Varying a minibinder against a Secundilactobacillus acylphosphatase

The starting design is a 63-residue minibinder with two helices, set against an acylphosphatase from Secundilactobacillus. All structures and outcomes here are computed, not measured, and real binding may differ.

Target sequence: MTTNRTVVALLHKLRKLRDWYVITQANGVTLPETTTEPITRVHYVFHGKVQKVGFRLLLKTIADRMHLTGWVMNNDNLDVVAEVQGTPTQLAFIKHYLSTGVKRIQVAQIEERQADIALNEHQFIIK

Starting binder sequence: NIIEMLEEALEIAYDLYDEVKDEAEEHHHDEEEHEEAERLLRALREAIRIIEELLRIAREQSQ

Folding the sequences together gives this model.
């Protein structure tokens, strides 16, 4: 008979291993050079296999490396919703990477719209 | 629910295995990085085997 405690411990270790691998991947990404473009903000809804695959942690880690601000969260429709503020080059890079650079993440569709710039935002958070 | 937890564990293990394997095949890293990837792949194969057996047992007990 398999105990609940043993299965919970196994799952916890695998989630930690996944998180470690996500951070290692994100830290190994070659980022675009900084530009002097005006800052913009975009609201995204990512559809596909995007929850429970490390998407939010990956986005936060890369966003921190690029000094982007904003937030990311799961919603009840199994999508990931984010608002990301940075230069157009930075936003294009992260959108492309999240869509194509990680096999375990499968983005089927992205809805996006411009959002108002937040002047006093200093970090990227997972909500 | 034990079955749901085991199913998630299996998905995580398979996803990691495929990604580490593809990364190792697409890039030839230094000797230490190659050895680390092989150790991880072996550990993941063993974990997958164990999870699949536990899942088989759990499903039989729920019938």
């Amino acid at each position: 008979m398999t105990t609940n405690r043993t299965v919970v411990a196994l799952l916890h270790k695998l989630r930690k291993l996944r998180d470690w691998y996500v951070i290692t991947q994100a830290n190994g990404v070659t980022l675009p050079e900084t530009t002097t473009e005006p800052i913009t903000r975009v609201h995204y809804v990512f559809h596909g296999k995007v929850q429970k695959v490390g998407f939010r942690l990956l986005l936060k880690t890369i966003a921190d490396r690029m000094h982007l601000t904003g937030w990311v969260m799961n919603n009840d429709n199994l999508d990931v919703v984010a608002e990301v503020q940075g230069t157009p080059t930075q936003l294009a890079f992260i959108k492309h990477y999240l869509s194509t650079g990680v096999k375990r993440i499968q983005v089927a569709q992205i809805e996006e719209r411009q959002a108002d710039i937040a002047l006093n935002e200093h970090q990227f958070i997972i909500k | 629910n034990i079955i749901e937890m085991l199913e998630e564990a299996l998905e995580i293990a398979y996803d990691l295995y495929d990604e580490v394997k593809d990364e190792a095949e697409e890039h030839h890293h230094d000797e230490e990085e190659h050895e680390e990837a092989e150790r991880l792949l072996r550990a993941l194969r063993e974990a997958i085997r164990i999870i699949e057996e536990l899942l088989r047992i759990a499903r039989e007990q729920s019938q």

The binder's first helix lies along a helix of the target. Binder Ile2, Met5 and Leu6 gather around target Val7, while Ile12, Leu16 and Val20 cover the stretch from target Leu14 to Tyr21. Binder Glu8 forms a salt bridge with target Arg15, Glu11 and Asp15 with Lys49, Glu19 with Arg104, and Asp22 with Lys103. From the second helix, Ile51 rests on target Leu10.

Swaps always refer to the binder. Each variant is built on and compared with the current lead, initially the starting design, and its swaps are kept only if it does better.

Should I2E and M5Q go into an affinity-maturation round? They are optional, as predicted binding seems unaffected, and the lead stays as it is. Glu2 still lies against target Val7, probably using the nonpolar stem of its side chain. Gln5 keeps methionine's contact with target Leu11 but loses Val7 and Val8, with no evident net cost.

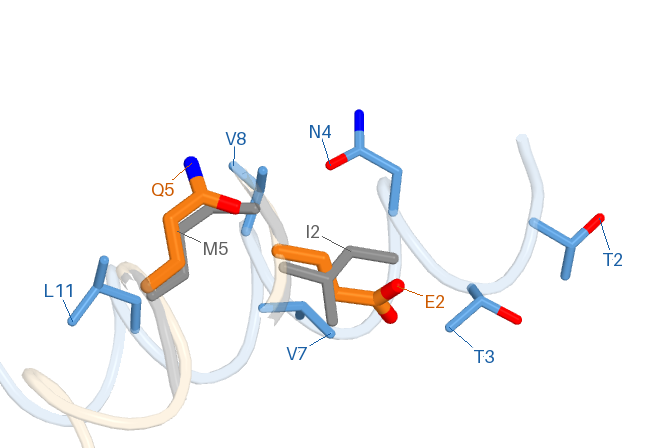
M5Q and I2E near target Val7, Val8 and Leu11, with old side chains in gray, new ones in orange and target residues in blue. Each close-up shows one of several predicted models, with close polar atoms joined by dashes; only those that persist from model to model count as bonds in the text.

Would the variant with I2T and E11W outcompete the current lead? No, it is predicted to lose, and its place on the target becomes uncertain. Threonine offers target Val7 less nonpolar surface than Ile2 does, and tryptophan cannot reproduce Glu11's salt bridge to target Lys49. Either could be responsible.

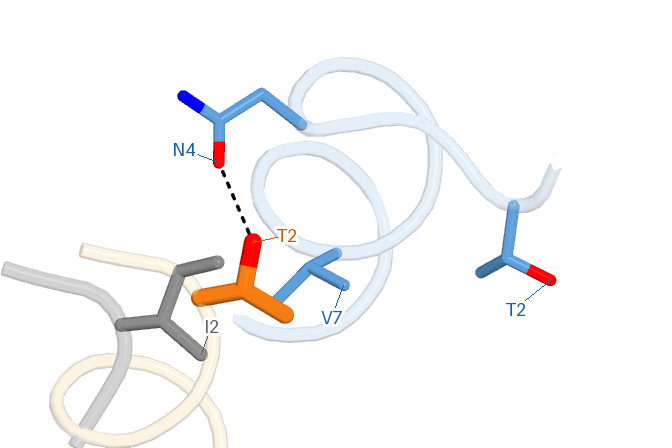
I2T beside target Thr2, Asn4 and Val7.

Do E36I and Q61E weaken binding? Yes, they are predicted to, and the binder no longer docks convincingly. Both positions are on the second helix and neither has a steady hold on the target in the lead, so the contacts do not explain the loss.

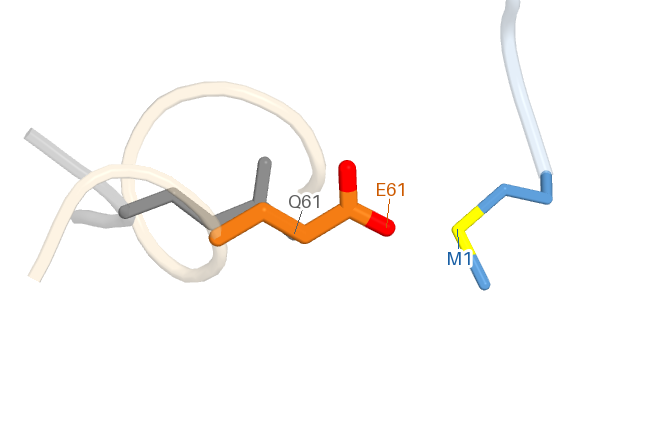
Q61E with target Met1.

Does the variant with L6Y and A9K hold on more tightly? Seemingly not: its modelled grip loosens greatly, and no reliable arrangement emerges. Binder Leu6 sits against target Val7, and little Ala9 just grazes target Leu11 and Leu14. A bulky ring and a long charged side chain may crowd this nonpolar patch.

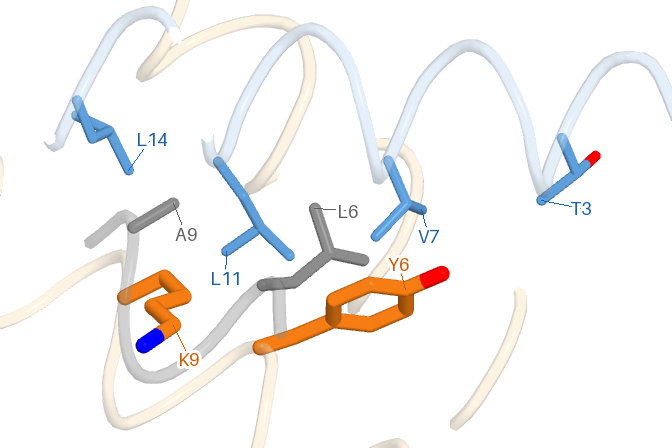
A9K and L6Y facing target Thr3, Val7, Leu11 and Leu14.

Are E11Q and E19F likely to harm binding? Yes, harm is predicted, and the docking is left in doubt. In the lead, Glu19 leans on target Tyr21, hydrogen-bonds to Gln25 and pairs with Arg104. Phenylalanine can form neither polar link, and glutamine at 11 removes the charge facing target Lys49.

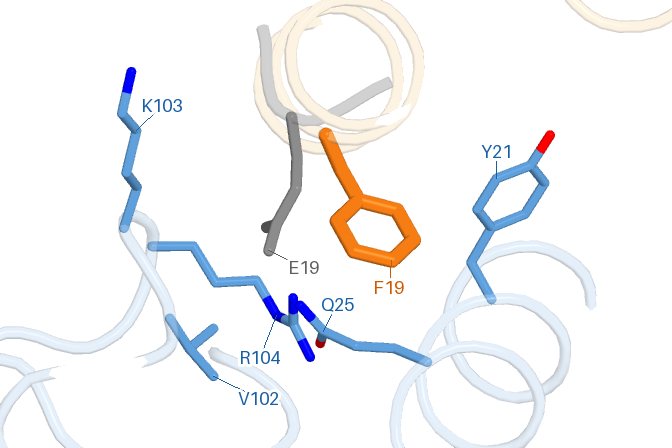
E19F among target Tyr21, Gln25 and Val102 to Arg104.

Should I12D and E19R go forward for affinity maturation? No, they seem to undermine predicted binding severely, with no settled placement. Ile12 lies on target Leu14 and Arg18, and a short, charged aspartate is probably a poor cover for the leucine. Arginine at 19 would bring a positive charge toward target Arg104, where the lead has a negative one.

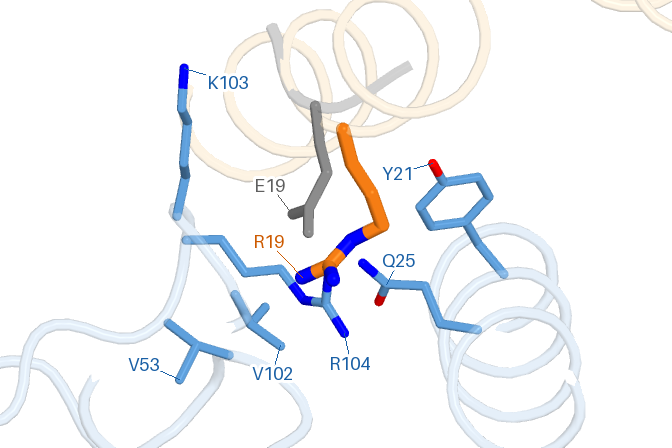
E19R, with the variant laid onto the earlier design's pose, near target Tyr21, Gln25 and Arg104.

Would the variant with E11W and Q61L beat the current lead to the target? No, it is expected to lose badly, and its position is unresolved. Tryptophan again replaces the acid paired with target Lys49, while Gln61 has no stable contact to give up. Suspicion falls on the tryptophan, though it is never tried alone.

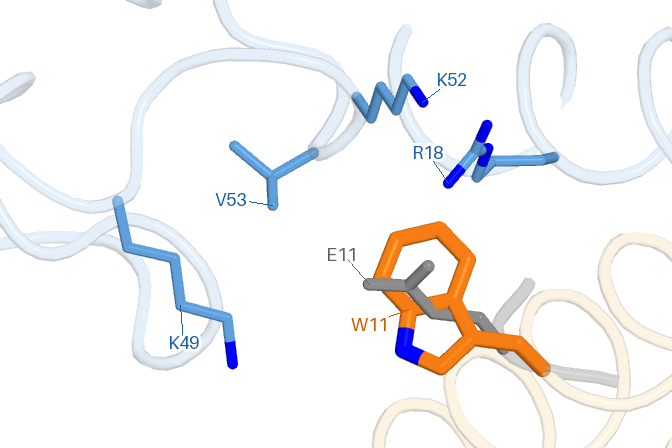
E11W near target Arg18, Lys49, Lys52 and Val53.

Do M5Y and E19F weaken binding? Yes, in the prediction they do, and the complex cannot be placed with confidence. Flexible Met5 fits among target Val7, Val8 and Leu11, where a rigid ring may sit less easily. Phenylalanine at 19 again forfeits the polar links to target Gln25 and Arg104.

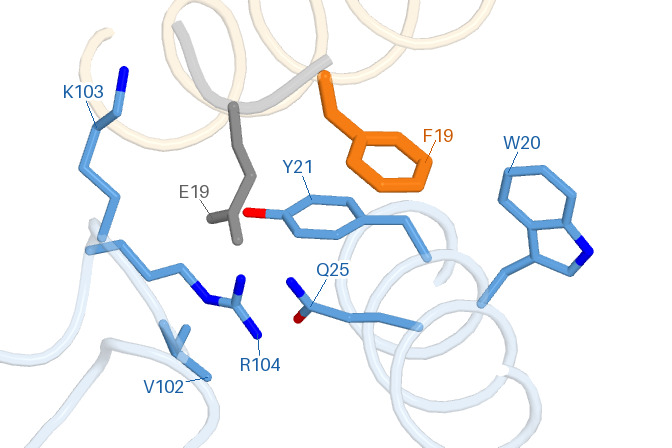
E19F with target Trp20, Tyr21, Gln25 and Arg104.

Does the variant with I2L and E19D grip the target more firmly? Seemingly not: its predicted hold loosens and its docking becomes unreliable. Both swaps are conservative, with leucine reshaping the side chain next to target Val7 and aspartate keeping the charge at 19. Aspartate is shorter than glutamate, however, and may not reach target Gln25 and Arg104.

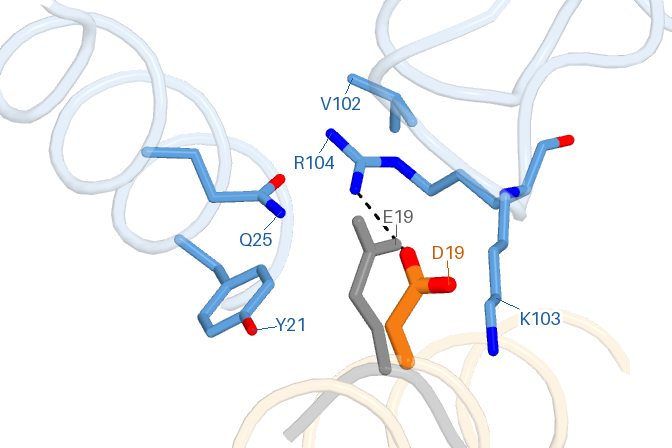
E19D near target Tyr21, Gln25 and Arg104.

Are E26Q and E36F likely to be harmful? No, the predicted effect is neutral, and they are not kept. Gln26 loses the glutamate's faint contact with target Lys103, while Phe36 settles against target Trp20 from a previously unengaged position. A new aromatic contact does not guarantee a better design.

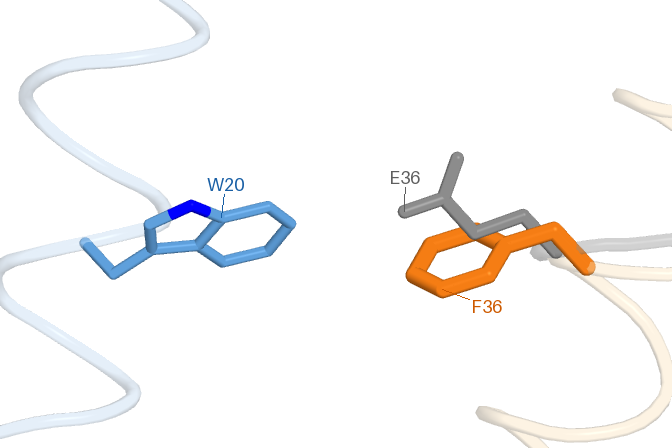
E36F beside target Trp20.

Do E19R and L44I belong in an affinity-maturation round? No, predicted binding suffers heavily, and no dependable complex forms. Leu44, on the second helix, only brushes target Leu17. The likelier cause is the charge reversal facing target Arg104, shared with an earlier large loss, although isoleucine could also disturb the helix.

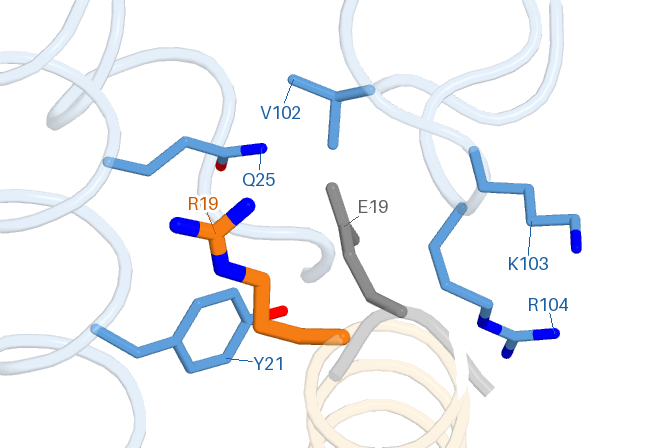
E19R with target Tyr21, Gln25, Lys103 and Arg104.

Would the variant with I12V and E19S outcompete the current lead? No, it is predicted to fall far behind, without a clear seat on the target. Both side chains shrink. Valine offers less surface to target Leu14 and Arg18, and serine has neither the length nor the charge to pair with Arg104.

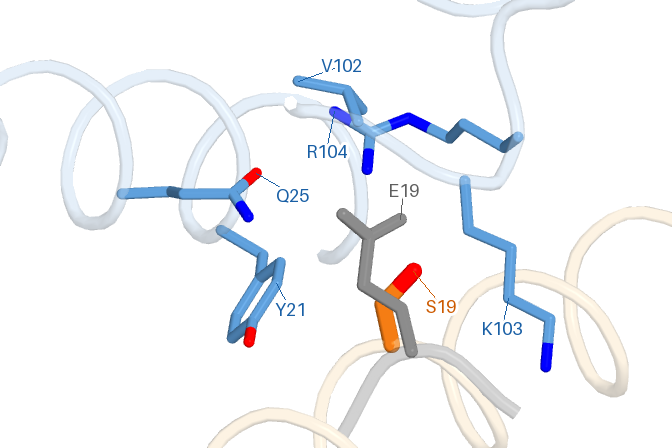
E19S near target Tyr21, Gln25 and Arg104.

Do M5Q and S62A weaken binding? Yes, the modelled binding is weaker and the orientation uncertain. Polar glutamine replaces the methionine covering target Val7, Val8 and Leu11, while Ser62 has no lasting target contact. Since M5Q is tolerated alongside I2E, its effect may depend on the accompanying swap.

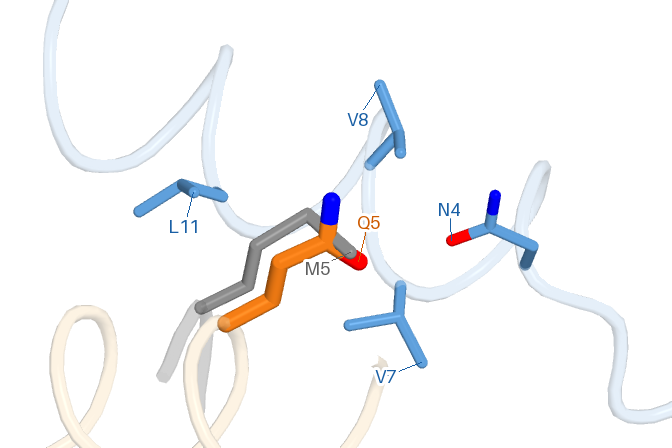
M5Q with target Asn4, Val7, Val8 and Leu11.

Does the variant with I2E and E36R hold on more tightly? Seemingly yes: its predicted grip improves, and it becomes the current lead. Glu2 maintains the contact with target Val7, and Arg36, like the glutamate before it, finds no steady partner. These contacts leave the gain unexplained, and neither swap can be credited alone.

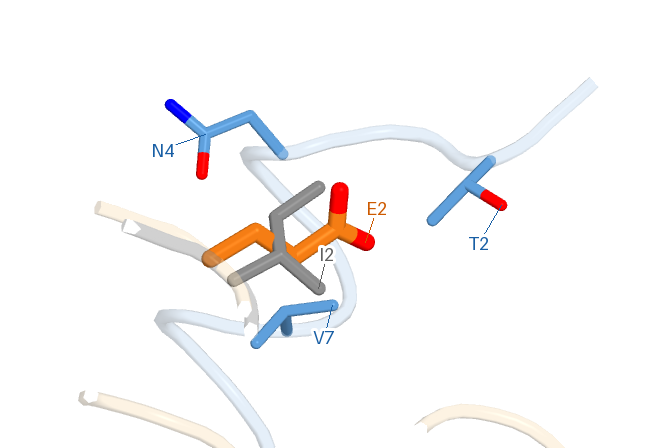
I2E near target Thr2, Asn4 and Val7.

Are A43I and I50E likely to harm binding? No, they are predicted to help greatly, and both join the current lead. Neither second-helix position touches the target consistently, before or after. Moving a nonpolar side chain from 50 to 43 might change how the binder's own helices fit together, but that is conjecture.

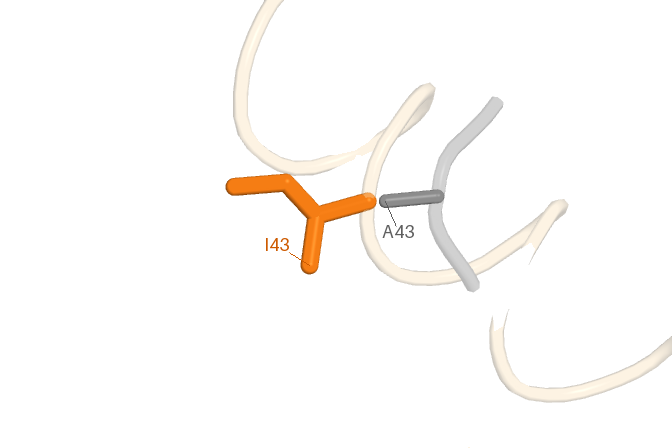
A43I, with no target residue close enough to be drawn.

Should L16A and L54A enter affinity maturation? No, they cut predicted binding sharply and leave the binder's placement unclear. In the lead, Leu16 nestles among target Leu17, Arg18 and Tyr21, and Leu54 meets target Thr2. Alanine probably leaves gaps at both sites, with the more central Leu16 the stronger suspect.

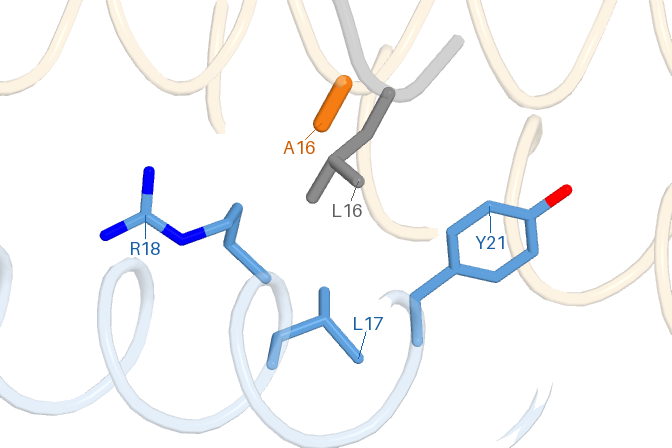
L16A facing target Leu17, Arg18 and Tyr21.

Would the variant with E11A and E19A win the target from the current lead? No, it is expected to lose by a wide margin. Glu11 by now only skims target Lys49, and alanine loses that touch. Glu19 lies against target Tyr21, Lys103 and Arg104, whereas Ala19 hardly reaches Tyr21 and Arg104 and has no salt bridge. Position 19 therefore probably accounts for more of the damage.

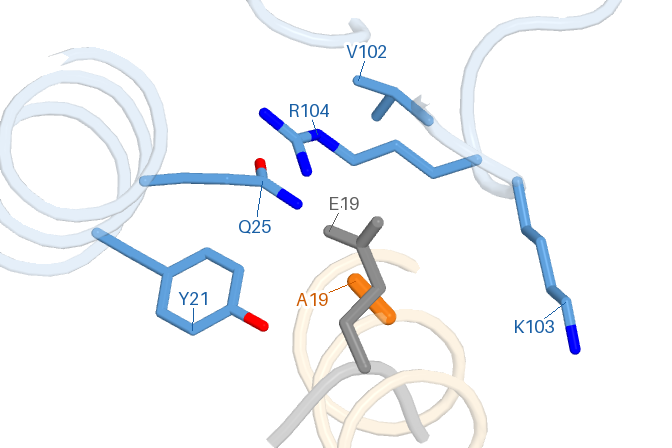
E19A among target Tyr21, Gln25, Lys103 and Arg104.

Do M5F and R36M weaken binding? Yes, predicted binding falls steeply. Phe5 still meets target Val7, Val8 and Leu11, while Met36 loses arginine's light touch on target Thr24. Elsewhere, binder Ile12 parts from target Arg18 and binder Leu54 from target Thr2. The bulkier ring may nudge the binder out of place, though the swaps cannot be separated.

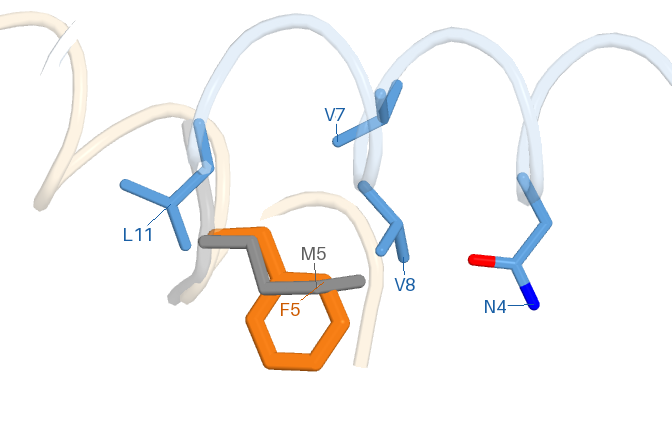
M5F against target Asn4, Val7, Val8 and Leu11.

Does the variant with E23Q and E26R hold on more tightly? Seemingly yes: its modelled hold strengthens, and it becomes the current lead. Glu23 hydrogen-bonds to target Tyr21, whereas Gln23 bonds to the backbone of target Gly101, plausibly because an amide can donate a hydrogen bond. Arg26 lightly touches target Thr100 and Gly101, where the glutamate had no regular contact. Binder Glu19 gains contact with target Val102, while binder Asp22 gives up its salt bridge to Lys103.

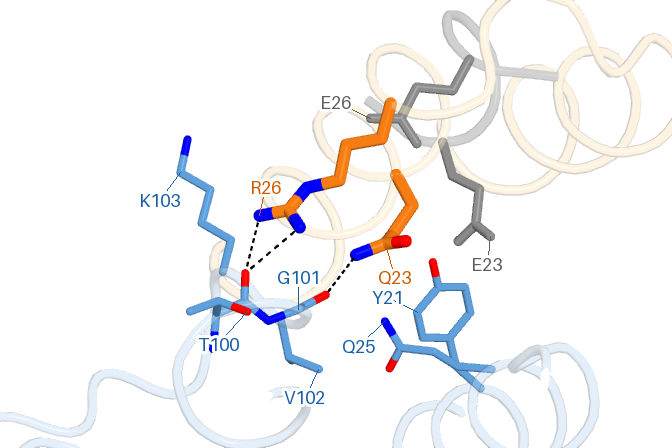
E23Q and E26R near target Tyr21, Gln25 and Thr100 to Lys103.

That variant is the best overall. It carries I2E, E23Q, E26R, E36R, A43I and I50E, has a confidently modelled interface, and is predicted to bind far better than the starting design.

Final binder sequence: NEIEMLEEALEIAYDLYDEVKDQAERHHHDEEEHERAERLLRILREAIREIEELLRIAREQSQ

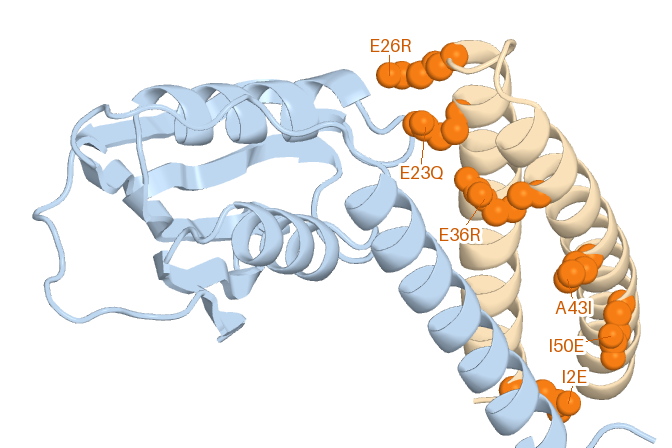
The whole final complex, with the target pale blue, the binder pale orange and side chains that differ from the start as orange spheres.

For this target, the predictions favor a closely fitted nonpolar stripe on the binder's first helix: Met5, Leu6 and a small Ala9 against target Val7, Val8 and Leu11, then Ile12, Leu16 and Val20 along target Leu14 to Tyr21. Position 2, at the edge, accepts glutamate. The second helix adds Leu40 on target Trp20 and Tyr21, Ile51 on Leu10, and Leu54 on Thr2.

They also favor acids facing the target's positive side chains, with Glu8 at Arg15, Asp15 at Lys49 and especially Glu19 at Arg104. In the final design Glu19 also hydrogen-bonds to target Gln25 and the backbone of Lys103 and Arg104, and every variant replacing it is predicted to bind worse. Gln23 with Arg26 near target Gly101 is favored, as is Ile43 with Glu50 away from the interface.

Because the swaps come in pairs, individual blame remains an inference. The predictions argue against rings at 5 or 6, lysine at 9, tryptophan at 11, smaller side chains at 12 or 16, and anything that takes away the reach or negative charge of Glu19.